Target, a UBC core domain-containing protein: MACPTSTSAAVLRLQSDLRAIKNSPPEGCSASPSDDSNVFVWSATVLGPDDSAWEGGIFSLRITFGDRYPEKPPKVRFTSDIFHPNVYNDGTLCLDLLQDQWSPCHNICTLLTSIQSLLTDPNCSSPANPEAANIYMKDRVAYNKRVRRLAQKSVEG

Starting design, an 84-residue minibinder: QRKEKKRKIKKLKKKLKIVKKILKNIKKRYKRARKKISDEDDEGGRERIKKIDEKFKHLLPLLKQKERKLKRELKRMEKELEKQ

Folding the sequences together gives this model.
Amino acid sequence: MACPTSTSAAVLRLQSDLRAIKNSPPEGCSASPSDDSNVFVWSATVLGPDDSAWEGGIFSLRITFGDRYPEKPPKVRFTSDIFHPNVYNDGTLCLDLLQDQWSPCHNICTLLTSIQSLLTDPNCSSPANPEAANIYMKDRVAYNKRVRRLAQKSVEG
Amino acid sequence: QRKEKKRKIKKLKKKLKIVKKILKNIKKRYKRARKKISDEDDEGGRERIKKIDEKFKHLLPLLKQKERKLKRELKRMEKELEKQ
Repeated sequence: MACPTSTSAAVLRLQSDLRAIKNSPPEGCSASPSDDSNVFVWSATVLGPDDSAWEGGIFSLRITFGDRYPEKPPKVRFTSDIFHPNVYNDGTLCLDLLQDQWSPCHNICTLLTSIQSLLTDPNCSSPANPEAANIYMKDRVAYNKRVRRLAQKSVEG
Repeated sequence: QRKEKKRKIKKLKKKLKIVKKILKNIKKRYKRARKKISDEDDEGGRERIKKIDEKFKHLLPLLKQKERKLKRELKRMEKELEKQ
């Protein structure tokens, strides 16, 4: 006797992602749904990578999945103050992985790992934040100083 | 070899000190923020407490895990140095 189910493919995949990140969280990353009643909106925290200008920083993100996940990528927005060539002023993350390089084999764990890597290896070719990209390329010392200040601010509140 | 191990141990101790300081500051600020909201005793206070609790539910385990990892690595490196 089979019970009917209305559980969508997106919900099943997000439940799998939740198990994956609970069992084997990427180093320095934590994430879960913001509200138990809505599995499509997650909150995440990413620690600044060791041995980088971001070290000691604590950065919050909102990750919004659509009903076409995992066929379509989620949207990712930093809710902490951030200064990065690939992050728009409103916090929206611009990353090829979240656009034309997306593949359904990615999950919450690989996404968070990619975001951590991007923090230390920005793509300045088509920046979301031209000011940040210009300072990053032109005066790395000034860029790092500003980023360290943001990392310190993130801990304060 | 032995000098390199001592250098790595010094680096790990510095990282551990930083993580411990952040963890202490975060716990203190969480307690202070929660108390301030409770002392205000207004209708929106429960909602604000829920928001800061959600923020800290990720942060505290994450920092504790990092602390434990650094402690284990430091202990391992010191043991290796003693064997030489």

The site spans target strands carrying Ser30, Ser43, Thr45, Leu47 and Ile58, loops bearing the acidic Glu27, Asp50 and Asp51, and a helix around Val155. The binder lays helix 2 across the strands, while helix 1 reaches target Asp51 and Val155. All structures and binding effects here are computed, not measured.

## Step 1: L59K, L62F

I'd call L59K with L62F a predicted loser for binding. Binder Leu59 originally rests on target Ile58, and binder Leu62 on target Gly28, Cys29, Ser30, Thr45 and Leu47. The variant cannot be placed reliably; either the charge or the larger ring may disturb this packing.

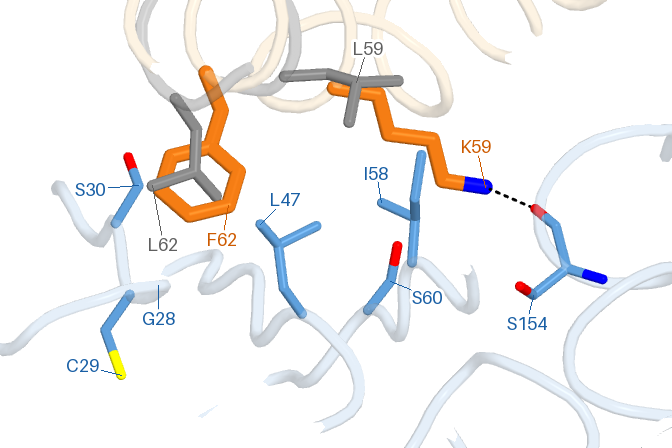
L62F and L59K near target Ser30, Leu47 and Ile58, with old side chains gray, new ones orange and target residues blue. The close-ups each come from a single predicted structure, whose polar contacts are dashed; the text counts only contacts that most of the models share.

## Step 2: R29L, K57N, H58Y

When R29L, K57N and H58Y enter the baseline, predicted binding weakens. Binder Arg29 had hydrogen-bonded to the backbone of target Glu156, and binder His58 to target Ser30, Ser32 and Ser43; binder Lys57 was peripheral. The new pose is uncertain, but leucine cannot replace arginine's bond, and tyrosine may fit the serines poorly.

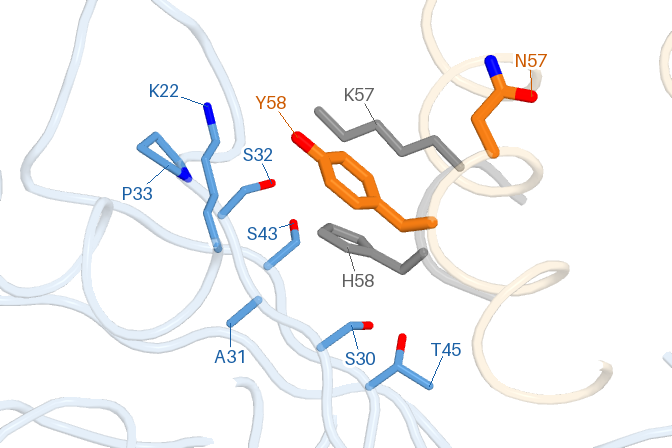
H58Y and K57N beside target Ser30, Ser32, Pro33 and Ser43.

## Step 3: L62W, K66H, K69Y

Together, L62W, K66H and K69Y make the design bind worse in the model. They replace binder Leu62 and the lysines that pair with target Asp50 and Glu27. With no dependable pose, crowding and lost charge are only possible causes.

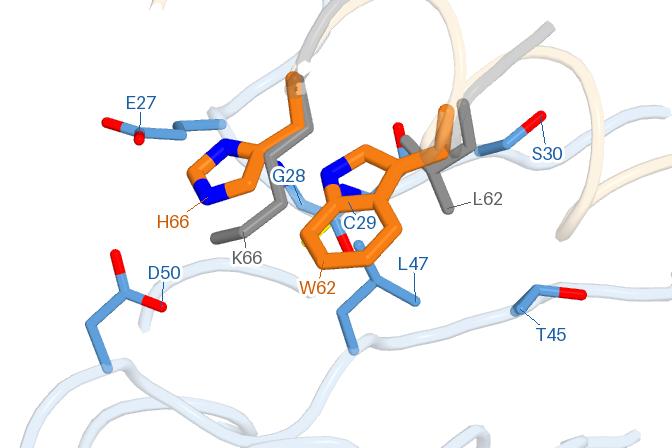
L62W and K66H laid onto the earlier pose, near target Glu27, Leu47 and Asp50.

## Step 4: L62V

Per the model, binding after L62V moves neither up nor down appreciably, so leucine stays. A smaller aliphatic side chain seems tolerable at the position facing target Thr45 and Leu47, although valine's own contacts are unresolved.

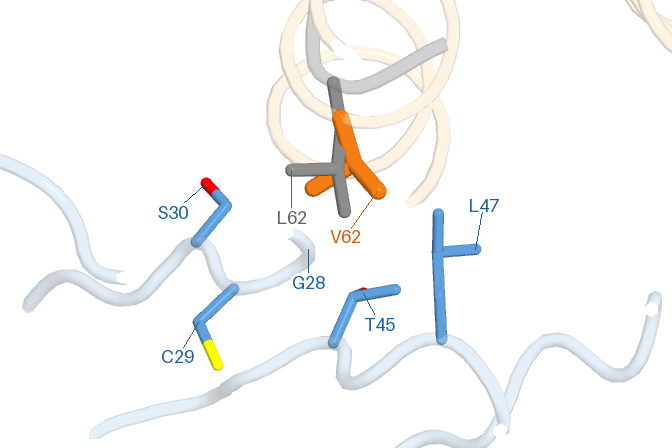
L62V with target Gly28, Cys29, Ser30, Thr45 and Leu47.

## Step 5: K57A

Computed binding is essentially unaltered by K57A. Binder Lys57 only grazes target Ser32 and Pro33, and alanine makes no lasting contact. Binder Glu54 and His58 lose their hydrogen bonds to target Ser43, apparently at little cost. The starting design remains the baseline.

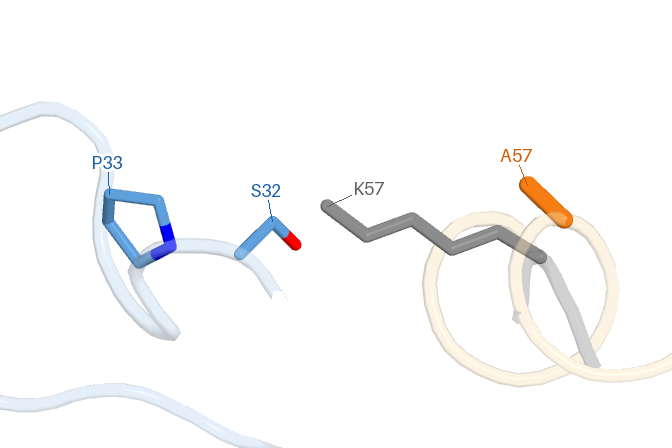
K57A beside target Ser32 and Pro33.

## Step 6: K15H, L63F, K66R

The combination of K15H, L63F and K66R seems to hurt predicted binding. Binder Lys15 and Lys66 had paired with target Asp51 and Asp50, while binder Leu63 skimmed target Leu47 and Ile58. No trustworthy pose emerges to explain the decline.

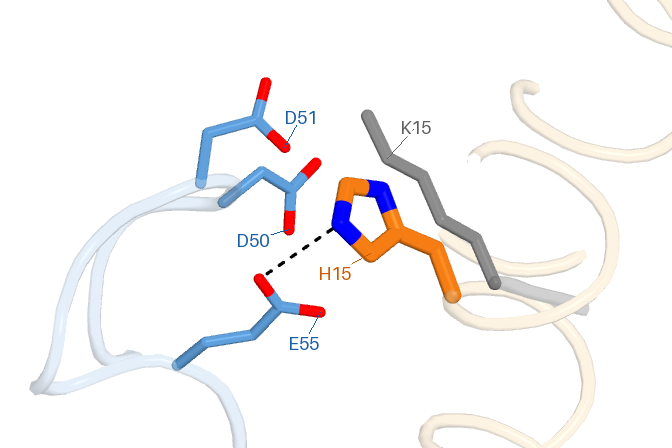
K15H near target Asp50, Asp51 and Glu55.

## Step 7: K15A, K69L

I'd call K15A with K69L a predicted winner, and both join the baseline. Binder Ala15 gives up the salt bridge to target Asp51, and binder Leu69 lies against target Glu27 without the former charge pairing. Meanwhile binder Lys11 meets target Asp51, and binder Lys14 and Ile18 engage target Glu55 by salt bridge and packing, respectively. These helix 1 gains may outweigh the losses, which include hydrogen bonds to target Ser43.

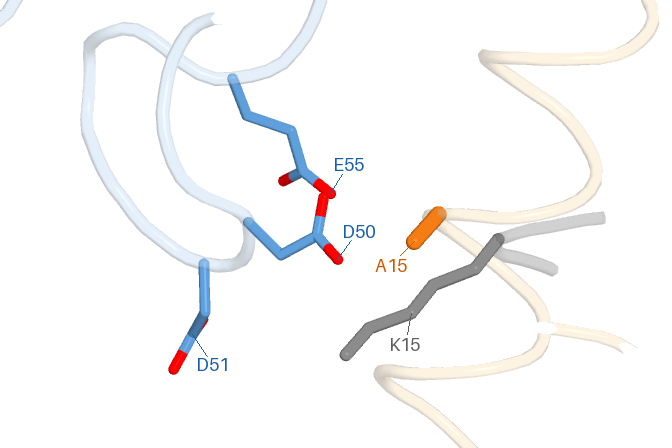
K15A near target Asp50, Asp51 and Glu55.

## Step 8: I18R, L62Y

When I18R and L62Y are introduced, predicted binding is greatly weakened. Binder Ile18 had rested on target Glu55, and binder Leu62 on the strands. The new placement is unreliable, but every aromatic tried at position 62 has accompanied a loss, suggesting limited room, though none was tested alone.

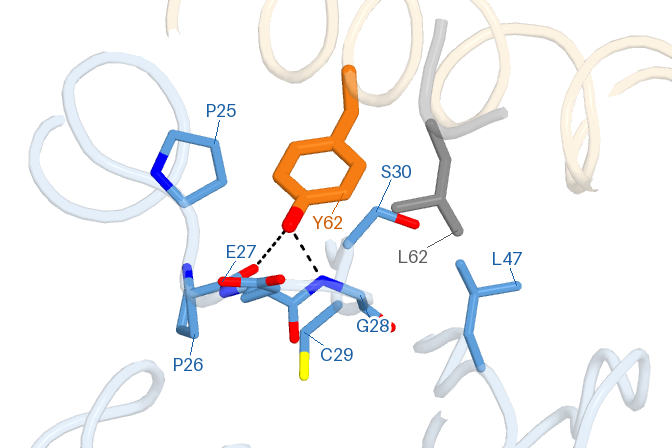
L62Y among target Pro25 to Ser30 and Leu47.

## Step 9: L70M

L70M makes the design bind far worse in the model. Binder Leu70 only brushes target Asp50, and the methionine variant has no reliable pose. The contacts do not explain so large a drop.

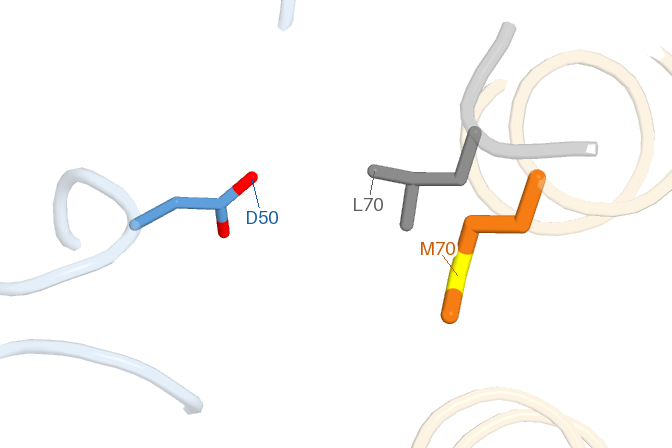
L70M beside target Asp50.

## Step 10: L59H

Per the model, binding after L59H moves upward, and the mutation is kept. Histidine sits against target Ile58, as leucine did. Binder Ile22 now also reaches that residue, and binder Asn25 and Ile26 meet target Val155, although binder Lys66 loses a salt bridge to target Glu27. The benefit may be indirect, through closer seating of helix 1.

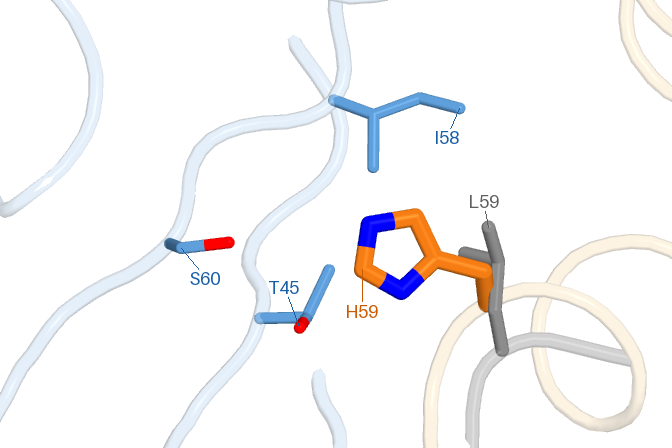
L59H with target Thr45, Ile58 and Ser60.

## Step 11: K11R, N25V

Computed binding is tighter with K11R and N25V, and both are carried forward. Binder Arg11 only skims target Asp51, where lysine had formed a salt bridge. Binder Val25 keeps asparagine's contact with target Val155. That nonpolar match plausibly supplies the gain, but neither mutation is isolated.

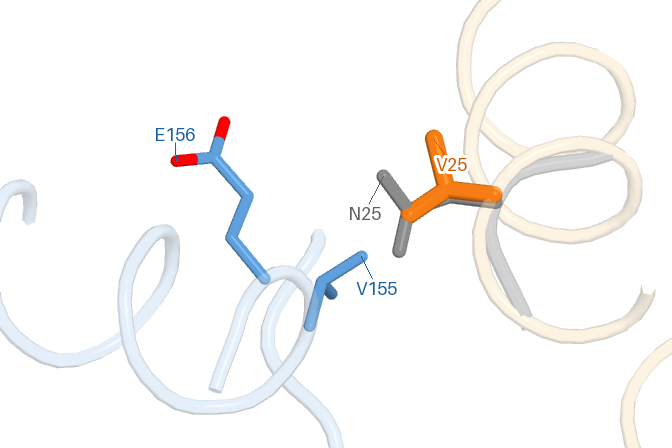
N25V beside target Val155 and Glu156.

## Step 12: Q65R

The Q65R change seems to hurt predicted binding badly. Both side chains scarcely reach target Pro25. However, binder His58 loses packing with target Ala44 and Thr45, and binder Lys66 with target Leu47, so helix 2 may sit less snugly.

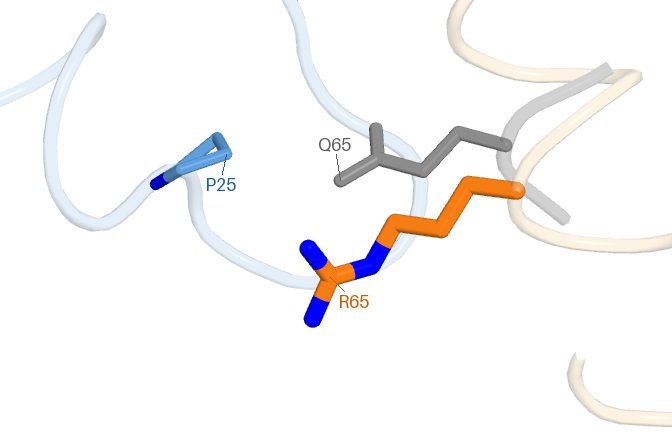
Q65R beside target Pro25.

## Step 13: E54S, L62I

I'd call E54S with L62I a heavy loser for predicted binding. Binder Ser54 lacks glutamate's contact with target Ser34 and hydrogen bond to target Ser43. Binder Ile62 merely grazes target Ser30 and Thr45, where leucine packed broadly. Serine's short reach or isoleucine's shape may be responsible, though valine's neutral result argues against blaming β-branching alone.

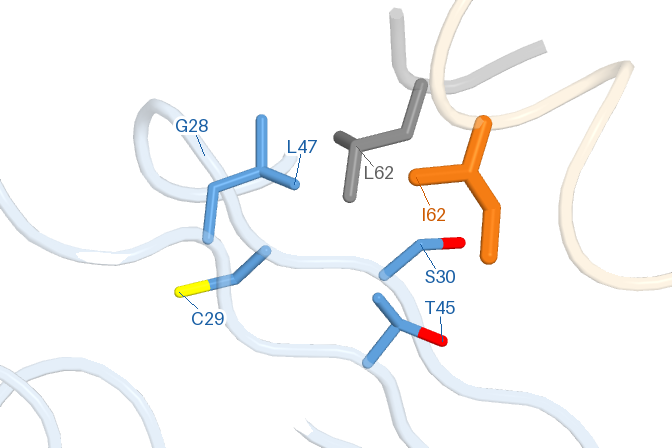
L62I with target Gly28, Cys29, Ser30, Thr45 and Leu47.

## Step 14: I22L, I26R, L63H

When I22L, I26R and L63H are introduced, predicted binding falls sharply. The original side chains together cover target Gly56, Ile58 and Val155. The variant adopts a different pose, with binder Leu22 on target Glu156 and binder Arg26 and His63 disengaged. Polar replacements probably break up a hydrophobic cluster.

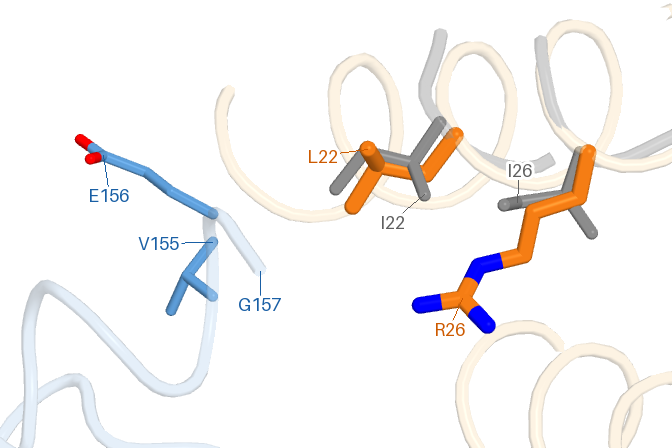
I22L and I26R near target Val155, Glu156 and Gly157, with the old binder laid onto the new pose.

## Step 15: D42G, E43G, Q65R

D42G, E43G and Q65R make modelled binding far worse. Binder positions 42 and 43 have no steady target contact before or after, and position 65 loses its faint one. The pose shifts, costing hydrogen bonds to target Ser43. Glycines may loosen the start of helix 2, but Q65R alone already gives a large loss.

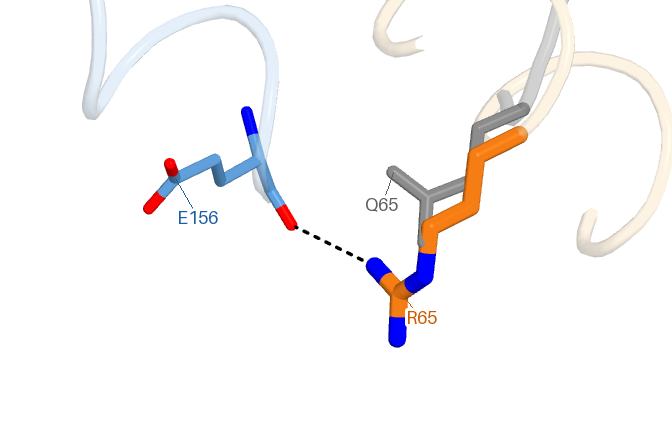
Q65R and target Glu156, with the old binder laid onto the new pose.

## Step 16: R29L, H58L

Per the model, binding after R29L and H58L moves steeply downward. Binder Leu29 loses arginine's hydrogen bond to the backbone of target Val155. Binder Leu58 still lies on the strands, with a backbone hydrogen bond to target Ser30, but no longer bonds to target Ser43. Binder Lys57 also releases target Ser32 and Pro33. These polar losses likely outweigh new contacts, such as binder His59 with target Thr45.

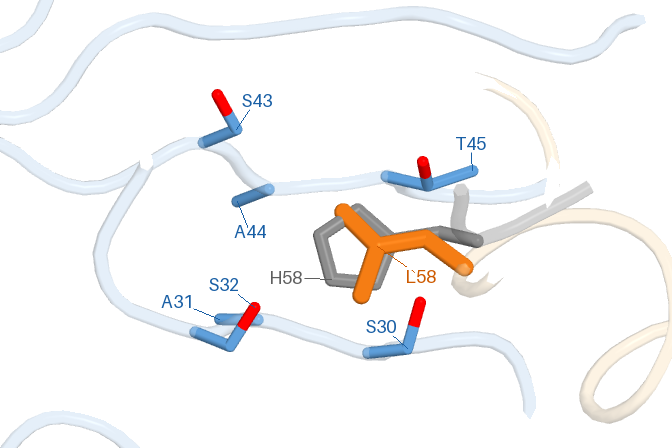
H58L among target Ser30, Ala31, Ser32 and Ser43.

## Step 17: Q1G, I22M, E73R

Computed binding is tighter with Q1G, I22M and E73R, and all are kept. Binder position 1 remains out of contact, and binder Met22 covers target Gly56, Ile58 and Val155 as isoleucine did. Unlike the glutamate it replaces, binder Arg73 forms a salt bridge with target Glu27, which binder Lys66 and Leu69 also engage again. The charge reversal is a plausible cause, though untested alone.

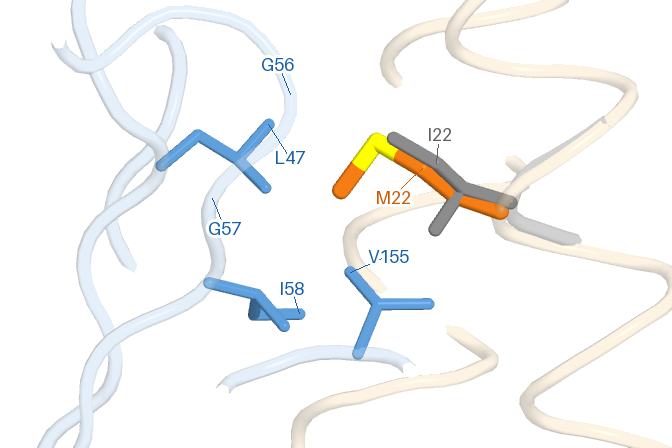
I22M with target Leu47, Gly56, Ile58 and Val155.

## The resulting design

The best design comes from step 17 and is predicted to bind far better than the start, with a confidently modelled interface. It carries Q1G, K11R, K15A, I22M, N25V, L59H, K69L and E73R.

Final sequence: GRKEKKRKIKRLKKALKIVKKMLKVIKKRYKRARKKISDEDDEGGRERIKKIDEKFKHHLPLLKQKERLLKRRLKRMEKELEKQ

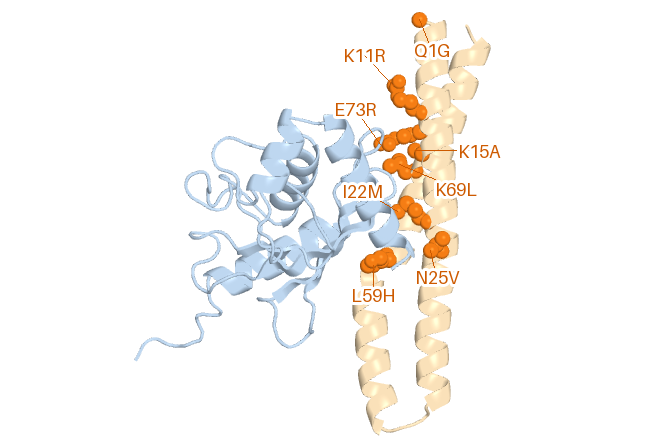
The final complex, with the target pale blue, the binder pale orange and side chains that differ from the start as orange spheres.

The predictions favor nonpolar binder side chains at 22, 25, 26 and 63 over target Ile58 and Val155, with histidine alongside at 59. On the strands, they favor leucine at binder position 62 and hydrogen bonding from binder Glu54 and His58 to the target's serines. At the edges, binder Arg29 holds the target backbone, and positive charges at 11, 14, 66 and 73 complement the acidic loops.

They disfavor Q65R and L70M, each costly alone despite scant contact. On the less direct evidence of combined mutations, they also disfavor aromatics at binder position 62, polar residues at 26 and 63, and leucine in place of the hydrogen bond donors at 29 and 58.